# Side-chain choices in a minibinder for a haloacid dehalogenase

The target is a haloacid dehalogenase from Actinomycetes. The site takes in several of its β-strands, along with the helices and loops around them. All structures and binding effects described here are computed, and nothing has been measured.

Target sequence: MDELYARYAEETGISPERLRRAVADVGADLGMHPLAPLELGRISEAEWGARVRAALRARHPGLDLGAARLERFGEQWLGGRPGNPVMAAVVRAVRAAGHPVGLLTNNVPEWEGHWRRITAPAGRFDAVVDSCRVGVRKPDPAVFRIAAAASPTARHVLVDDLPENCAAAAAAGWRTVCFRDDAQASGELSALLGIPLPGPGTLPAAGTLPATGPLTSGRAGRTP

Starting binder, 64 residues: MRRRRAYIAEVYGKRYELEADPEASAGRRDNEFIFVARNRFSPGSPYFNPNDPALQRVLRRLRR

Computed backbone of the complex, before any changes:
Amino acid sequence: MDELYARYAEETGISPERLRRAVADVGADLGMHPLAPLELGRISEAEWGARVRAALRARHPGLDLGAARLERFGEQWLGGRPGNPVMAAVVRAVRAAGHPVGLLTNNVPEWEGHWRRITAPAGRFDAVVDSCRVGVRKPDPAVFRIAAAASPTARHVLVDDLPENCAAAAAAGWRTVCFRDDAQASGELSALLGIPLPGPGTLPAAGTLPATGPLTSGRAGRTP
Amino acid sequence: MRRRRAYIAEVYGKRYELEADPEASAGRRDNEFIFVARNRFSPGSPYFNPNDPALQRVLRRLRR
């Protein structure tokens, strides 16, 4: 998160605090959570970006916005971002152990290409619940009911970095891993599922990976 | 060419089209369905931390 804000500020001259306040203003003008207008699919990225630009001009009339492509925000925010290789390996190992894995994301229609690229190393998800497509976002209890309806299993786990989303999933009867870092999340998920999972120090070097195999491989461990 | 599987879930009388295939994912060993949420802005950073030294260096440079 902090790297995204720092990179955006370097590219555009818009400090993270100014960006957060402008985004909050747009949400407030629409009677919503700051990101909800986008994440529920209520307005386009272009319209959202124009509103954020107007909010920045209103608060900071002298701020040079010339380097900001706010109407195509996802290009500057997410462009060129790599995925998380540890969590990709964790997802692959969970699937190799026989557990289905889905994506439950608060996201924006125009950003789909970005998040698909970012998550691609984890392989195919067995279900995708995207807030902007269903019109419901976390932490709304309805989103967990929608995700459960896509599931053939009786029990569900949410891995999420926002404590409010984990709390809402727990209230829906789900188990949760509140993500803080790769080692913590992998360890907690490993304990929950009763299976070994890779962590930051257990990823195989590129030359030691199995030559080929289904996407279900991913047990980190002993090298030959 | 990419394909998305489509599944119609019904929740309290409302219908939702999802990229899912519950029959294919009903694997013979499945006891848990794990949903992973990704931070939509950074998969490697769990929280906005206003005290992060890298962020503070950028803020000082921008002269807020």

Each trial is compared with the working design, meaning the best variant up to that point.

## The first two strands and nearby loops

Trial 1, Y7M, is predicted to be harmless. In the binder's first strand, Y7 rests against target A150 and hydrogen-bonds to the backbone of A149. Methionine gives up the bond but keeps the A150 contact, which binder L18 now shares. The hydrogen bond therefore looks dispensable, but with no gain, Y7 stays.

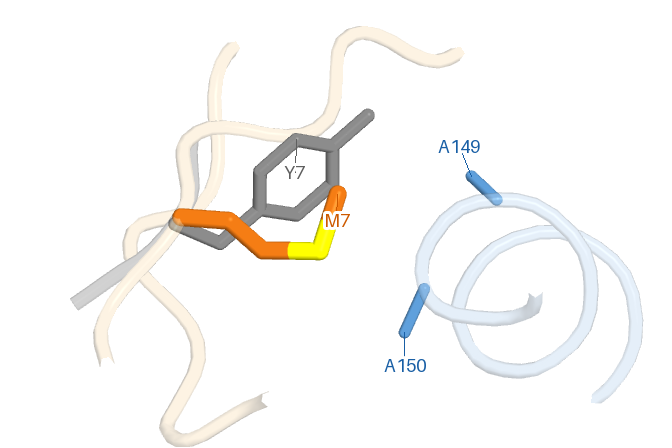
Y7M beside target A149 and A150, with the old side chain gray, the new one orange and target residues blue. Throughout, dashed lines are the polar contacts of just the one model drawn; only those that persist from model to model count as bonds in the text.

In trial 2, D30L is predicted to diminish binding. This loop aspartate has no stable contact with the target, yet the leucine variant cannot be placed reliably. The contacts do not explain the result, though aspartate may help shape the loop. D30 is kept.

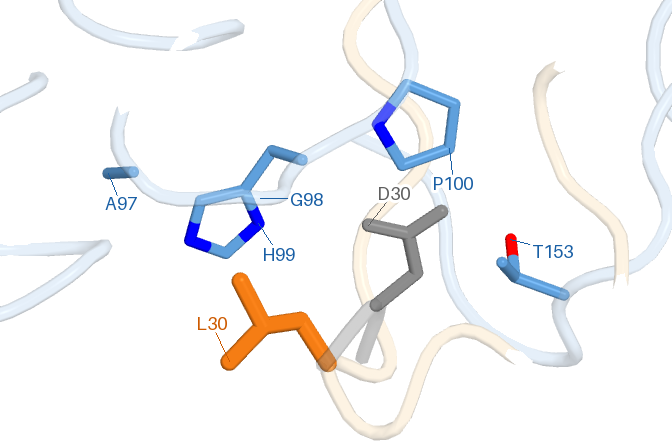
D30L near target A97, G98, H99, P100 and T153.

Trial 3 combines R5Q/E19N, and predicted affinity decreases. Binder R5 lies against the like-charged target R124, while E19, in the second strand, forms a salt bridge with target R116 and pairs with the backbone of V128. The variant's position is uncertain. Losing the salt bridge could outweigh any relief of repulsion, but the two effects cannot be separated. Both replacements are dropped.

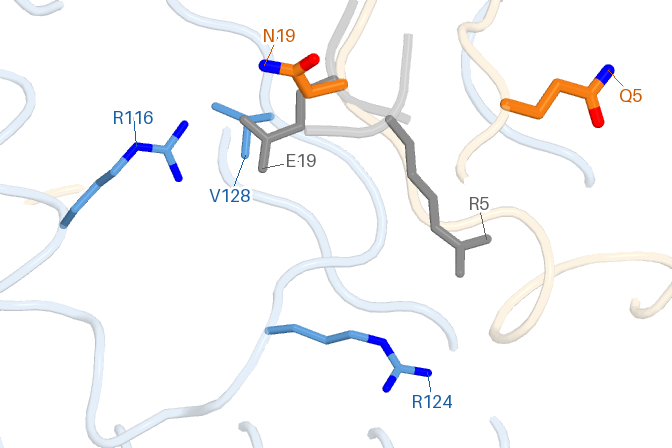
R5Q/E19N with target R116, R124 and V128.

## The third strand and the loop beyond it

With I34A, trial 4 is less likely to bind, by the model. Binder I34 pairs its backbone with target P100 and G102 and sets its side chain among V94, V157 and L193. Alanine probably leaves that hydrophobic space underfilled, and no dependable binding mode emerges. I34 remains.

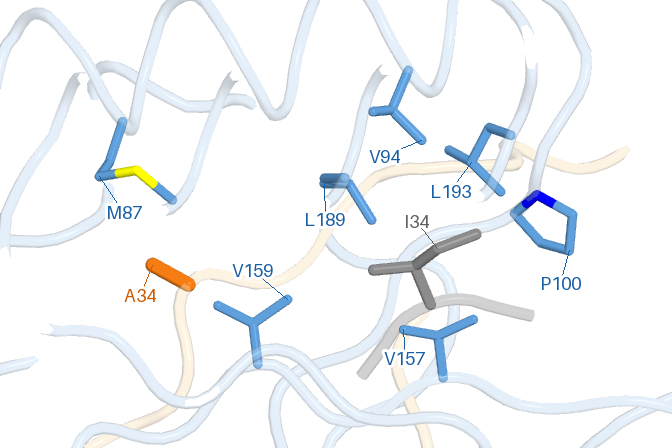
I34A laid onto the earlier pose, among target V94, P100, V157 and L193.

Trial 5, F35L, is predicted to bind more weakly. Binder F35 contacts target G102, L104, A147 and W174, and its backbone bonds to V157 and V159. The leucine variant has no clear placement. Since leucine is also hydrophobic, the ring's size and flat shape seem to matter, and F35 is retained.

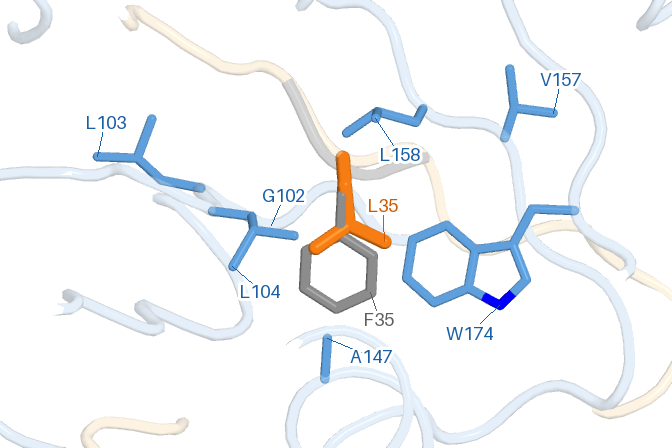
F35L among target G102, L104, A147 and W174.

S42L, in trial 6, leaves predicted affinity about the same. The loop serine has no lasting partner, whereas leucine reaches target W115 and I118. The binder shifts, gaining contacts with target N84, M87 and V159 but losing others, including the hydrogen bond from binder N39 to target D161. Gains and losses may cancel, and S42 stays.

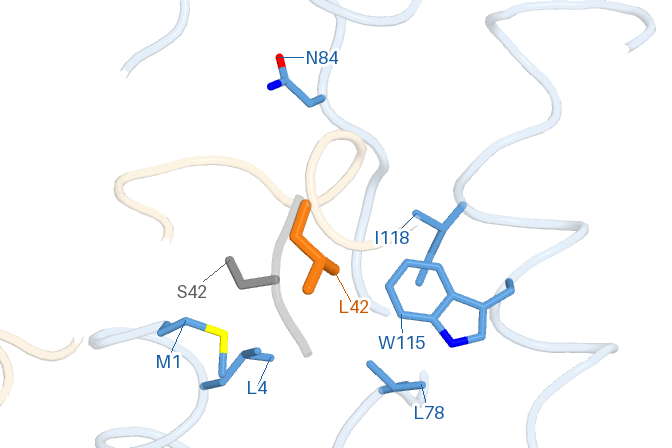
S42L with target L78, N84, W115 and I118.

Trial 7 tries I34N, which is predicted to be harmful. Asparagine is closer to isoleucine in size than alanine is, but brings a polar amide to a position facing target V94, V157 and L193. The binder's placement is again doubtful. Together, the two replacements suggest a need for nonpolar bulk, so I34 is kept.

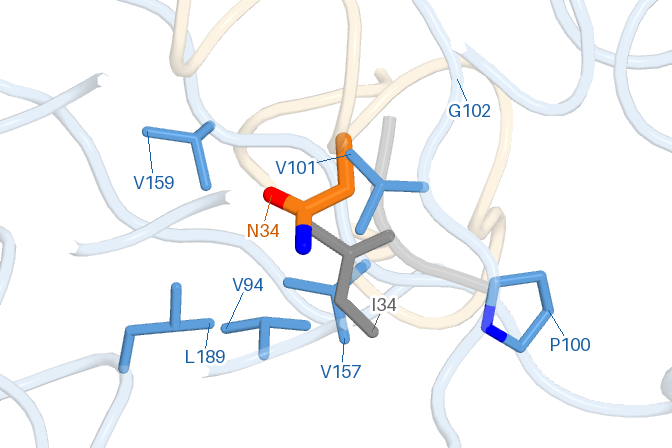
I34N laid onto the earlier pose, near target V94, P100, G102 and V157.

Predicted affinity decreases in trial 8, A37L/G44N. Binder A37 pairs with the backbone of target V159 and sits against D160, while G44 is a loop residue without a regular partner. The variant yields no trustworthy complex. Leucine might crowd the strand, or the loop might need glycine's flexibility. Neither replacement goes forward.

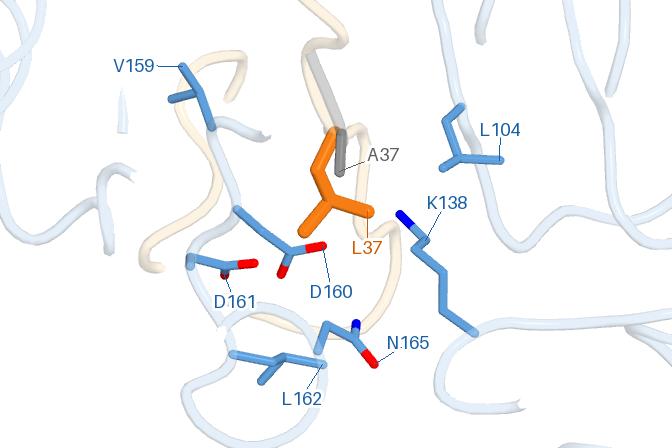
A37L near target K138, V159, D160 and D161.

Trial 9, V36P, is predicted to diminish binding. The backbone of binder V36 hydrogen-bonds to target G102 and L104. Proline lacks an amide hydrogen and fits poorly within a β-strand, which plausibly explains why this variant finds no convincing fit. V36 stays.

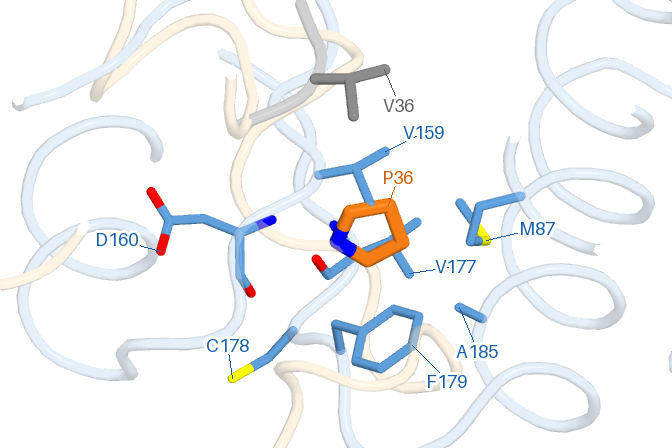
V36P laid onto the earlier pose, with target M87, V159, D160 and F179.

## The second strand and the helix

The E19M/L55E variant of trial 10 is predicted to bind more weakly. Methionine cannot make the salt bridge from binder E19 to target R116, and glutamate puts a charge where L55, in the binder's helix, touches target P16. The new contacts are unresolved, and the pair is dropped. Both trials that remove E19 fare worse, suggesting its charge is useful, though neither changes it alone.

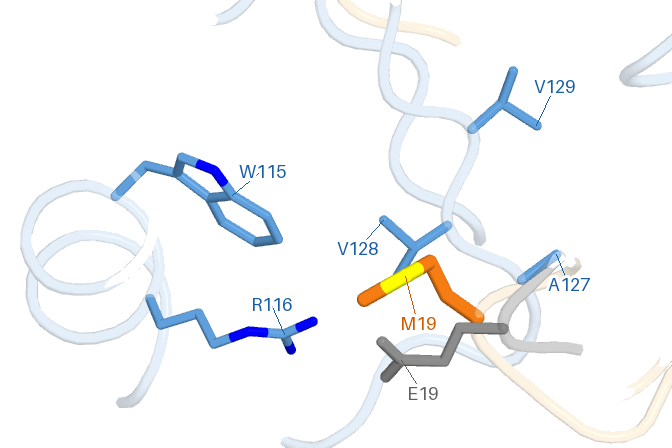
E19M laid onto the earlier pose, near target R116, A127 and V128.

In trial 11, L18F is predicted to be harmful. Binder L18 leans on I146 in a target helix. With phenylalanine, the model cannot settle on an arrangement, perhaps because the rigid ring is too large for the space. The working design is still the starting sequence.

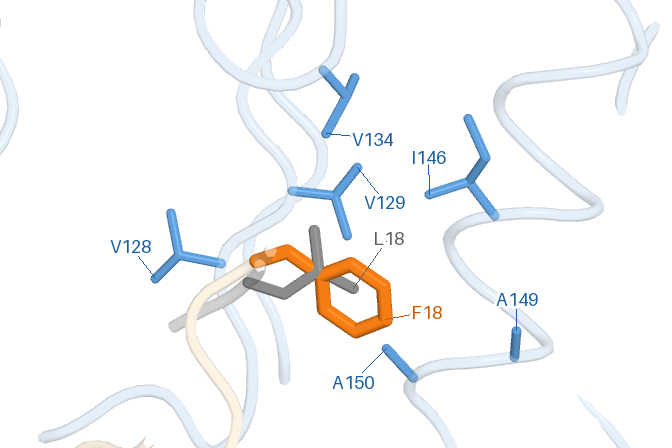
L18F among target V129, V134, I146 and A150.

## Around the ends of the third strand

Trial 12, R40P, is predicted to boost binding. The loop arginine only grazes target W77, L78, N106 and N107. With proline the binder shifts: P40 meets target M87 and F179, and both P40 and binder F41 make backbone hydrogen bonds to target N84. Binder V36 also gains target V159, though a few contacts elsewhere are lost. Proline may hold this loop in a useful shape, in contrast to its apparent effect within the strand. R40P enters the working design.

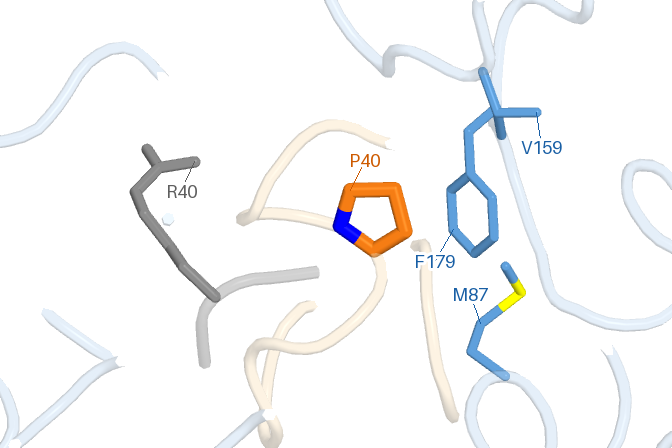
R40P with target M87, V159 and F179, the old binder laid onto the new pose.

With S25L in trial 13, predicted affinity increases. In the working design, this loop serine touches only target P152. Leucine keeps that contact and extends to target P100 and D126, while nearby loop contacts rearrange. The proline rings offer nonpolar surface that a longer hydrophobic side chain probably covers better. S25L is carried forward.

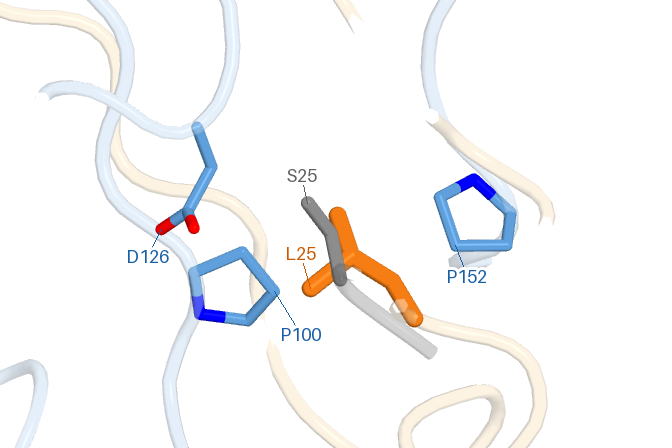
S25L beside target P100, D126 and P152.

Trial 14, F48K, is predicted to be harmless. At this stage binder F48 merely brushes target E3, and lysine finds no consistent partner despite its complementary charge. Little seems to be lost or gained, and F48 remains.

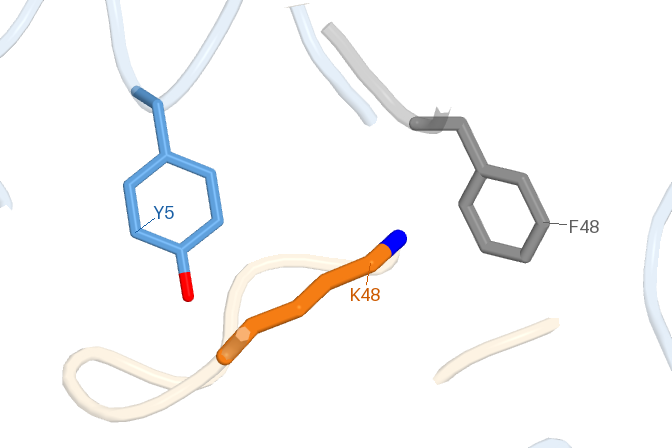
F48K near target Y5, the old binder laid onto the new pose.

P50N makes trial 15 about as likely to bind, by the model. Binder P50 has no persistent contact, and asparagine only skims target E3 and R81. Elsewhere, binder F41 gains target L38 and W48, while binder R28 loses a hydrogen bond to target G98. The position appears peripheral, and P50 stays.

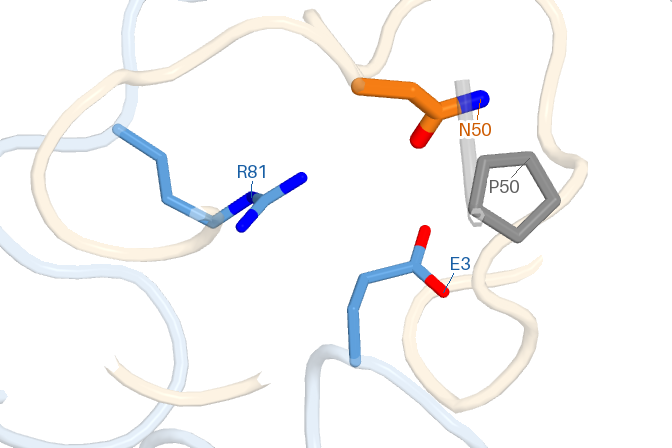
P50N near target E3 and R81, the old binder laid onto the new pose.

Trial 16, N31R/R38F, is predicted to bind more tightly. Binder R31 lies against target G98 and H99, as the asparagine does. At the strand's far end, F38 keeps arginine's contact with target W115 and adds I118 and a backbone hydrogen bond to T105. Binder I34, P40 and F41 gain hydrophobic contacts, although V36 loses its backbone bond to target L104. An aromatic ring plausibly suits this nonpolar patch, but neither replacement is tested alone. Both are kept.

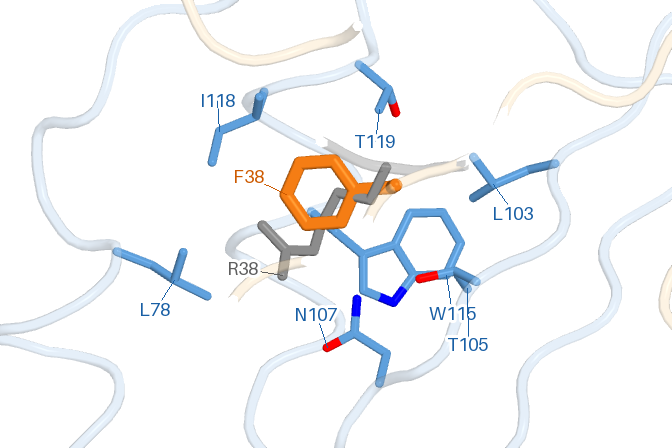
R38F among target T105, W115, I118 and T119.

## The interface as a whole

The best design carries S25L/N31R/R38F/R40P and is predicted to bind far more tightly than the start.

Final sequence: MRRRRAYIAEVYGKRYELEADPEALAGRRDREFIFVAFNPFSPGSPYFNPNDPALQRVLRRLRR

Its interface is modelled with confidence, though the loop after the third strand changes partners along the series. Binder P40 now lies by target W77, L78, N106, N107 and W111, so its earlier contacts are a tentative explanation at best.

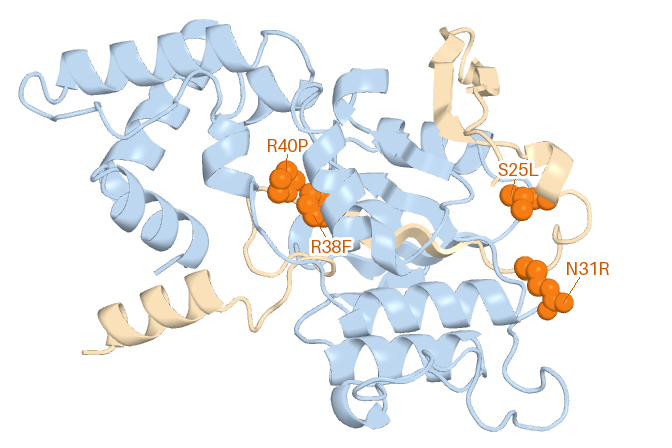
The final complex, target pale blue and binder pale orange, with side chains that differ from the start as orange spheres.

The predictions favor a binder whose residues 33 to 38 form a strand paired with the target's strands around G102 and V157. On the binder, they favor a bulky aliphatic side chain at 34, an aromatic ring at 35, leucine at 18 and 25, and proline in the loop at 40. With less certainty, because the evidence comes from paired replacements, they also favor an acid at 19 facing target R116, a small residue at 37, and F38 together with R31.

Binder positions 7, 42, 48 and 50 tolerate the replacements tried. The choices to avoid are proline inside the paired strand, a small or polar residue at 34, leucine at 30 or 35, and phenylalanine at 18.